# Antibody Fv variants against a phage terminase small subunit

The target was the small subunit of a P27 family phage terminase.

Target sequence: MTKPEKTKEYKALRSAMLESLEARGMVEEPYTDKVREYMNFWCQLKRLEADVAERGVSVMDAKRGMPVENRSVSLAVQVSRQMLAIYTALGFKDEPSQGGGDDEL

Starting heavy chain (HC) and light chain (LC), each numbered sequentially: VH: EVQLVESGAEVKKPGSSVKVSCKASGYTFSFYAMHWVRQAPGQGLEWMGGILPIVALLYYAQKFQGRVTITADESTSTAYMELSSLRSEDTAVYYCARDNYDIPGAMDVWGQGTTVTVSS VL: QSALTQPASVSGSLGQSVTISCTGTSSNPVGYLGVSWYQQHPGKAPNLMIYESTRPSGVSNRFSGSKSGNTASLTISGLQAEDEADYYCSSNPYLLYVVFGGGTKLTVL

In silico complex, binder last:
């Protein structure tokens, strides 16, 4: 597997986020640190996605002799929750939720 | 406002396939799971599968494994469900429903439903 | 066959309280990851009424959810004519995997 941080997709996403923040004057370290954190989670998410693609959503528990959920599924959901929190805090809700920003109900 | 708008009703012959679309708006599509639920006339709700688009996580109900394909297009905020090898018992209303992300499996927004009729 | 067991029908008079049960199995236990309740009027999409013991915004406080052991319950107090509908419970054996109960028709007398 190519390291996620070395892909064109990684670089394009990071640049798009930073350019959007710059256009809004949000260039201070707290904002750029949040982008870095988001991109770290994005890399984790890609590795978890790859594990689920390889091993499936269910794996055999050798000690119990029965299928259990692949732990990477629950971790992927948890990582995606953190990514959404950062995405929202940076104001990236660009769907027409009308002035944005939150997704109340 | 959060909305899910499904494609129009379909009439299909046995052995064919149907692909239903679900266009999402008013929220950050890729971060919420989308489920597909069907309901045959006079029957209960039946979960078919779901997808979390940001990571392409897919789950299918065992009953539909091998016949159902669920996909998502993040660029258009649209989820798809394709059911192949249609039979008359596949006649149903097909719903898409958004997962309330804080409690997985809690479907807080539903599409209007797509009626699929399978007849010879 | 439904993975969660609900009574086929329940009835109550205007102003009364009714409770609808939802019982799991060892392979599909109720409430391990969450229990949700949906109301469905004829010809309409289902509507989320309760997830766990929480009501979504806009749902009447006449609706409440509870769980004891492997049985979840939806209680509707102060029954009104518009409460006449089908009610479904759901649970998650896995994080994104959902099962529904067979549904309960509520008749308001």
């Amino acid at each position: 597997m190519t390291k996620p941080e070395k892909t064109k997709e990684y670089k394009a996403l990071r640049s798009a986020m930073l350019e959007s923040l710059e256009a809004r004057g949000m260039v201070e370290e707290p904002y750029t640190d949040k982008v870095r954190e988001y991109m770290n989670f994005w890399c984790q998410l890609k590795r978890l996605e790859a594990d689920v693609a390889e091993r499936g959503v269910s794996v055999m528990d050798a000690k119990r002799g029965m299928p259990v959920e692949n732990r990477s599924v629950s971790l992927a959901v948890q990582v995606s929750r953190q990514m959404l929190a950062i995405y929202t805090a940076l104001g990236f809700k660009d769907e027409p939720s009308q002035g944005g920003g939150d997704d109340e109900l | 406002e959060v909305q899910l708008v499904e494609s129009g009703a379909e009439v299909k012959k046995p052995g064919s396939s149907v692909k239903v679309s679900c266009k999402a708006s008013g929220y950050t599509f890729s971060f919420y799971a989308m489920h597909w639920v069907r309901q045959a006339p006079g029957q209960g709700l039946e979960w078919m599968g779901g997808i979390l688009p940001i990571v392409a996580l897919l789950y299918y109900a065992q009953k539909f494994q091998g016949r159902v394909t669920i996909t998502a297009d993040e660029s258009t905020s649209t989820a798809y469900m394709e059911l192949s090898s249609l039979r008359s018992e596949d006649t149903a209303v097909y719903y898409c429903a958004r997962d309330n992300y804080d409690i997985p499996g809690a479907m807080d927004v539903w599409g209007q439903g797509t009626t699929v009729t399978v007849s010879s | 066959q439904s993975a969660l067991t609900q009574p086929a029908s329940v009835s109550g008079s205007l102003g009364q309280s009714v409770t609808i049960s939802c019982t799991g199995t060892s392979s599909n236990p109720v409430g391990y990851l969450g229990v949700s309740w949906y109301q469905q009027h004829p010809g309409k999409a289902p509507n989320l009424m309760i997830y766990e013991s929480t009501r979504p915004s806009g749902v009447s406080n006449r609706f409440s959810g509870s769980k004891s052991g492997n049985t979840a319950s939806l209680t509707i107090s102060g029954l009104q004519a518009e409460d006449e509908a089908d009610y479904y419970c759901s649970s998650n054996p896995y994080l994104l995997y959902v099962v529904f109960g067979g549904g309960t028709k509520l008749t308001v007398l």

All structures and effects on binding described here were computed, not measured.

## 1. HC I to M at position 54 and LC Y to N at position 94

For these paired mutations, the model predicted weaker binding than for the starting design, which remained the reference. HC I54 had rested against target L45, and LC Y94 against target E69. The candidate could not be placed reliably, so neither mutation could be singled out as the cause.

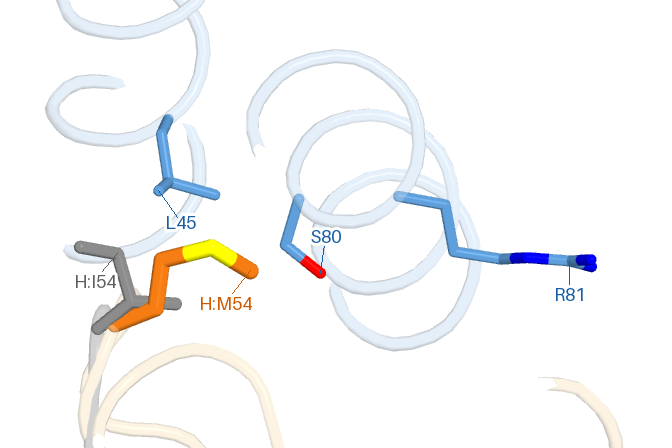
HC I to M at position 54, overlaid on the earlier pose, with the old side chain gray, the new one orange, and target L45, S80 and R81 blue. In every panel, a dashed line is a polar contact in that particular model; the discussion ignores those that don't recur across predictions.

## 2. HC Y to F at position 101

Once this mutation was made, the binder was expected to grip more loosely than the reference. HC Y101 had contacted target V77 and R81 and hydrogen-bonded to the R81 backbone. Phenylalanine lacks the hydroxyl for that bond, but without a dependable structure the cause remained open.

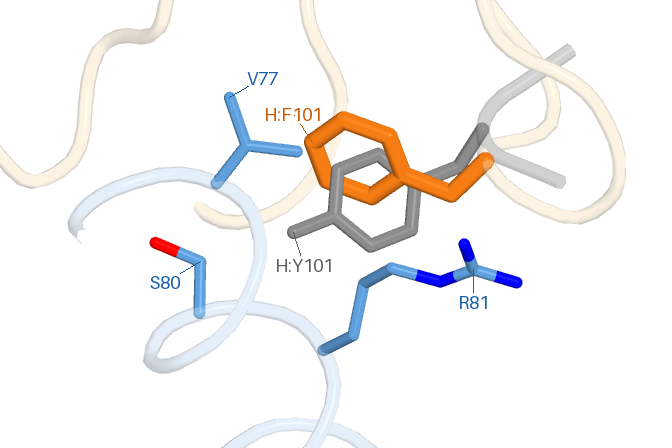
HC Y to F at position 101, beside target V77, S80 and R81.

## 3. HC T to I at position 28

In predicted binding, this candidate was greatly improved, and it became the reference. HC T28 had lain against target Y87; isoleucine kept that contact and also reached target E95. Nearby, the backbones of HC F29 and S30, and the S30 side chain, gained hydrogen bonds to E95. The larger nonpolar residue probably settled this binder loop where its donors could meet the target carboxylate.

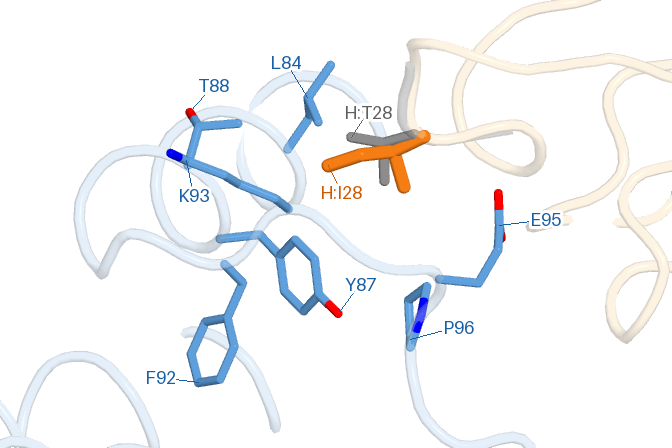
HC T to I at position 28, with target residues including Y87, K93 and E95.

## 4. HC D to I at position 102

In this candidate, the modelled interaction was severely weakened. HC D102 only grazed target R81 in the reference, although they had formed a salt bridge in the starting design. No trustworthy pose emerged, but removing a negative charge beside arginine plausibly cost electrostatic attraction.

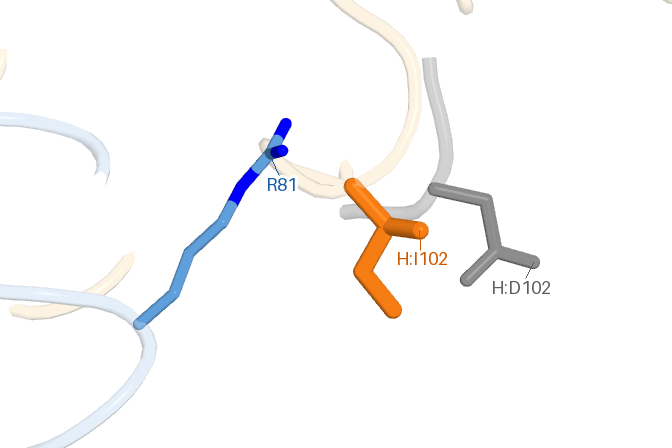
HC D to I at position 102, overlaid on the earlier pose beside target R81.

## 5. HC L to A at position 57

Relative to the reference, computed binding deteriorated sharply. HC L57 had packed against target V52 and V73, which alanine scarcely reached. The binder shifted: HC V55 gained contact with target L48, but the backbone bonds to target E95 disappeared, as did contact between HC F31 and target P96. Leucine's nonpolar bulk apparently helped seat the wider interface.

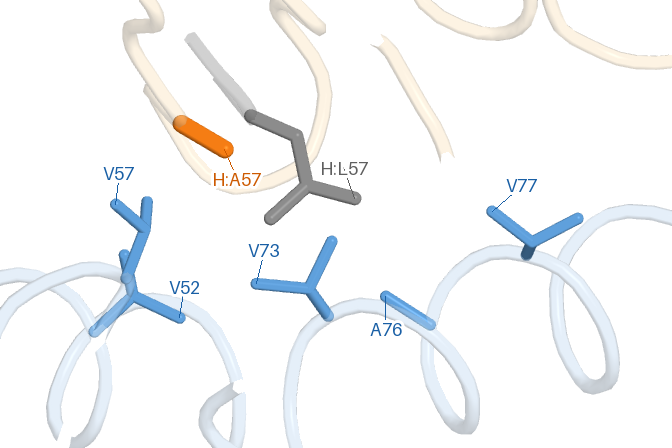
HC L to A at position 57, near target V52, V57 and V73.

## 6. HC A to N at position 56 and HC Y to M at position 101

With these mutations, the predicted association improved, and both passed into the new reference. HC N56, like the alanine before it, merely brushed target E49. HC M101 still lay against target R81 but gave up tyrosine's hydrogen bonds to it and the contact with target L84.

Meanwhile, HC D102 regained its salt bridge with target R81, and LC L95 reached target V73. These gains may have outweighed the losses, although neither mutation could be credited separately.

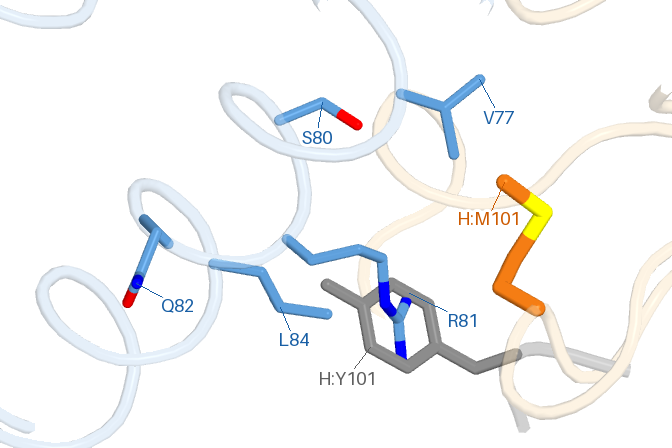
HC Y to M at position 101, near target V77, R81 and L84.

## 7. HC F to R at position 31

The model reported greatly impaired binding for this mutation. HC F31 had nestled among target M83, L84, Y87 and P96. The candidate's placement was uncertain, but a charged side chain probably suited this hydrophobic patch poorly, since stripping water from a charge is costly.

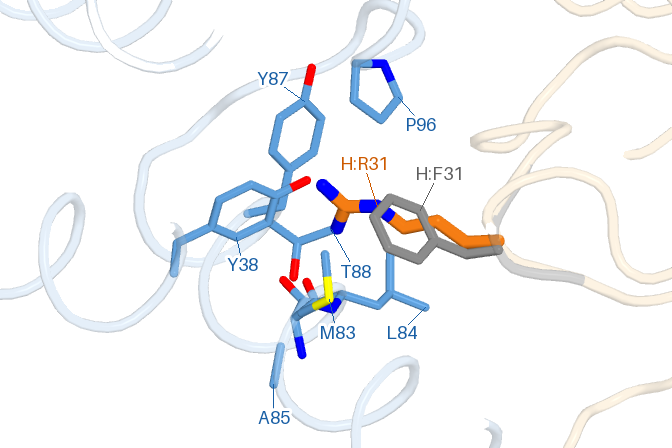
HC F to R at position 31, overlaid on the earlier pose near target M83, L84, Y87 and P96.

## 8. HC F to K at position 31 and LC L to T at position 95

Once both mutations were made, the predicted grip was far looser than the reference's. HC K31 kept target M83 and L84 and contacted and hydrogen-bonded to target Y38, but lost Y87 and P96. LC T95 preserved leucine's contacts with target V73, S74 and V77 and its backbone bond to target E69, adding a side-chain bond to E69.

Elsewhere, HC Y59 lost target V57 and E69, HC M101 exchanged packing against target R81 for a backbone hydrogen bond, and LC L96 gained target V77. The new polar contacts apparently could not replace the lost packing, though each mutation's share was unresolved.

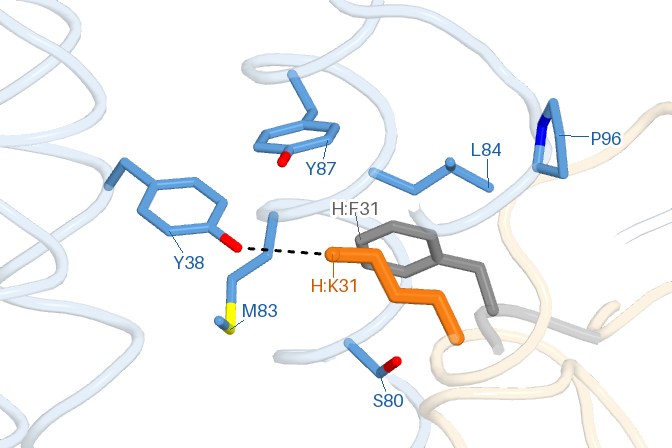
HC F to K at position 31, near target Y38, M83, L84 and Y87.

## 9. HC F to V at position 31 and HC Y to E at position 59

As to computed binding, this candidate was badly impaired. Valine offered less surface to the hydrophobic patch around target L84. Glutamate replaced a tyrosine that had touched target V57 and V73 and hydrogen-bonded to target E69. Poorer packing and repulsion from E69 were both plausible, but no reliable structure confirmed either.

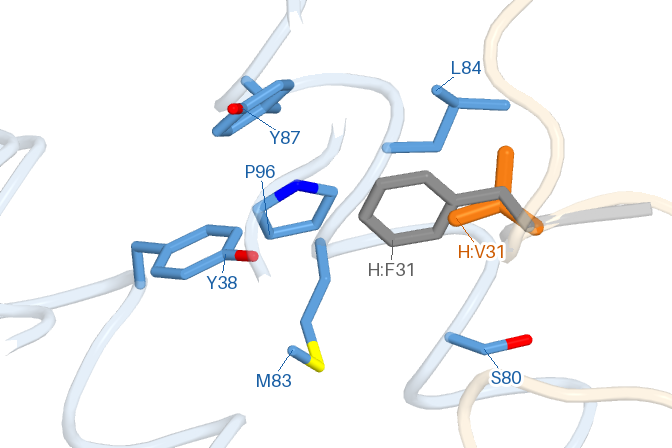
HC F to V at position 31, overlaid on the earlier pose near target M83, L84 and Y87.

## 10. HC V to H at position 55

In the histidine candidate, the predicted interaction was much weakened. HC V55 had fitted against target L45, E49 and A76. A larger, more polar ring may have been hard to accommodate among these helical residues, although the new arrangement could not be established.

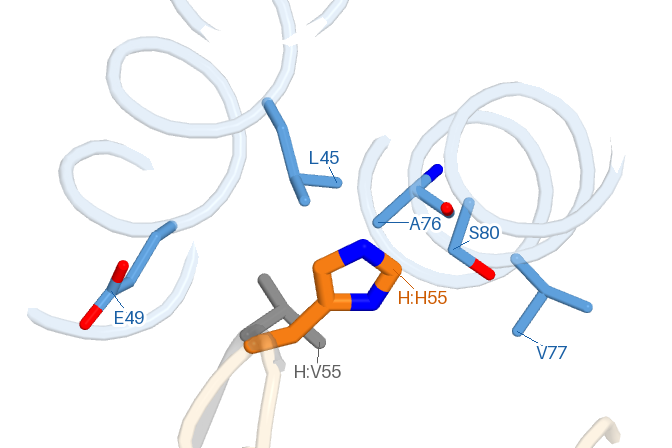
HC V to H at position 55, overlaid on the earlier pose near target L45, E49 and A76.

## 11. HC Y to M at position 27

Compared with the reference, modelled binding persisted about unchanged, and the mutation was not retained. Both side chains only skimmed target E95, suggesting a peripheral position. HC F31 lost contact with target Y87 at no evident cost.

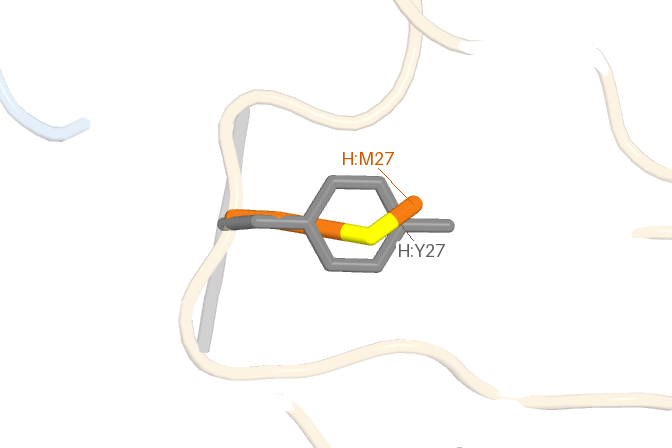
HC Y to M at position 27, with no target residue close enough to be drawn.

## 12. HC I to W at position 54

With tryptophan here, the computed association deteriorated greatly. HC I54 had leaned on target L45, and the much larger ring may have crowded that site, though no convincing pose was obtained. Methionine had also accompanied a decline in candidate 1, consistent with a preference for a compact, branched residue.

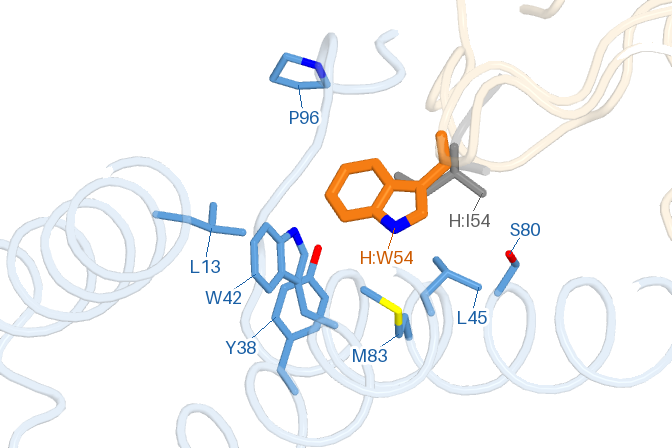
HC I to W at position 54, with target residues including Y38, W42 and L45.

## 13. HC L to Y at position 57

Model output for this mutation indicated far poorer binding. HC L57 had contacted target V73; tyrosine additionally reached target E49, V52 and A76 and hydrogen-bonded to the target L48 backbone. HC F31, however, traded target Y87 for S80, HC Y59 lost its bond to target E69, and HC M101 lost its packing against target R81. Like alanine, tyrosine disturbed distant contacts, suggesting that fit at this position mattered more than added local contact.

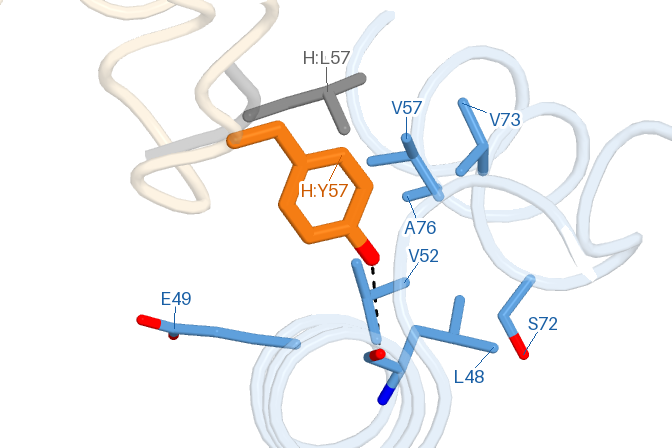
HC L to Y at position 57, near target L48, E49, V52 and V73.

## 14. HC D to Q at position 102 and LC L to H at position 96

After these mutations, the binder was predicted to hold far more loosely than the reference. At HC position 102, the salt bridge to target R81 became a hydrogen bond. LC position 96 exchanged a glancing contact with target V77 for equally faint ones with target V52, A53 and V57.

The binder also moved, separating HC Y59 from target V57 and E69, and HC M101 from target R81. Loss of charge would agree with candidate 4, but the LC mutation may have contributed.

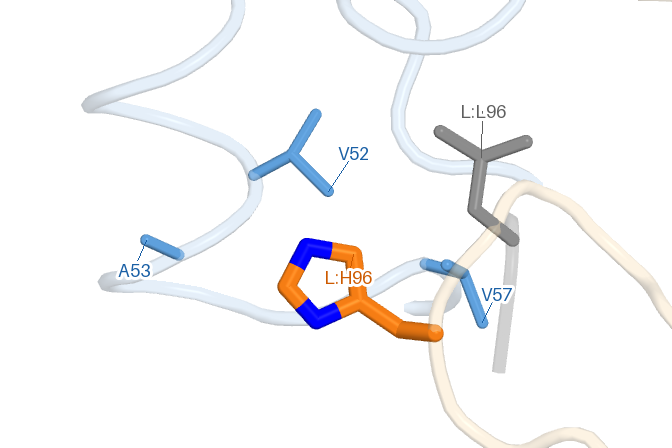
LC L to H at position 96, with the old binder overlaid on the new pose near target V52, A53 and V57.

## 15. HC Y to F at position 59

In terms of predicted binding, this candidate was improved, and it became the reference. HC F59 stayed against target V73 but lost tyrosine's contact with target V57 and hydrogen bond to target E69. These changes did not explain the gain, though they suggested that the bond was dispensable.

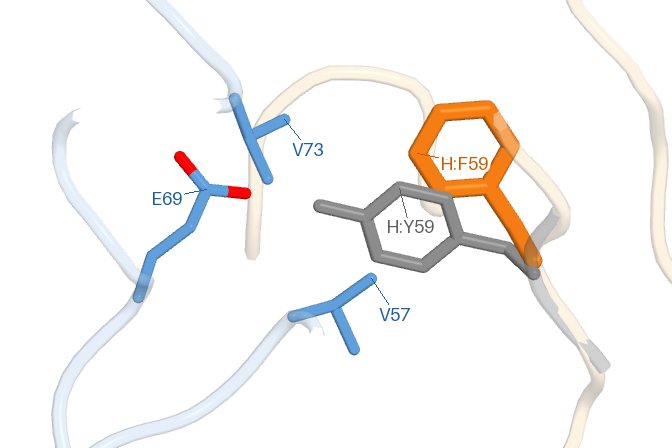
HC Y to F at position 59, beside target V57, E69 and V73.

## The final design and what the predictions favored

Candidate 15 ranked highest, with predicted binding far better than the start's. Its mutations all lay in HC: T to I at position 28, A to N at position 56, Y to F at position 59 and Y to M at position 101.

Final sequence: VH: EVQLVESGAEVKKPGSSVKVSCKASGYIFSFYAMHWVRQAPGQGLEWMGGILPIVNLLFYAQKFQGRVTITADESTSTAYMELSSLRSEDTAVYYCARDNMDIPGAMDVWGQGTTVTVSS VL: QSALTQPASVSGSLGQSVTISCTGTSSNPVGYLGVSWYQQHPGKAPNLMIYESTRPSGVSNRFSGSKSGNTASLTISGLQAEDEADYYCSSNPYLLYVVFGGGTKLTVL

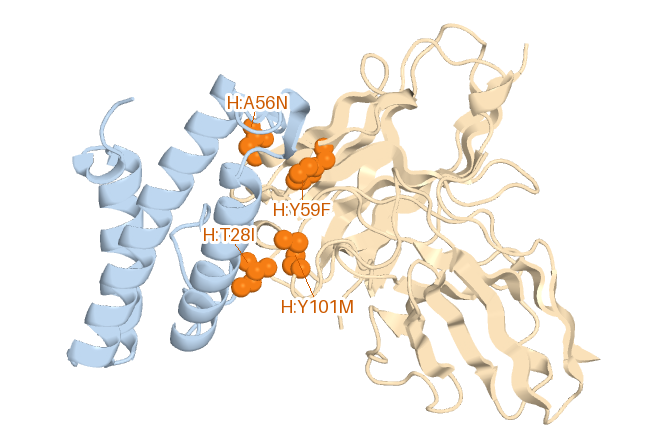
The final complex, with the target pale blue, the binder pale orange and side chains differing from the start as orange spheres.

The predictions favored well-fitted nonpolar side chains against the target's helices: aromatic HC F31 at target M83, L84 and Y87; compact, branched HC I54 and V55 at target L45; medium-sized HC L57 at target V52; and a ring without a hydroxyl, HC F59, at target V73. HC Y32 supported these at target L84, as did LC Y94 and L95 around target E69.

They also favored nonpolar HC I28, with its neighbors hydrogen-bonding to target E95, and acidic HC D102 opposite target R81. HC N56 and M101 were supported only as a pair. They disfavored positive charge at HC position 31, bulky rings at HC positions 54, 55 and 57, truncation of HC L57, and removal of the charge at HC position 102.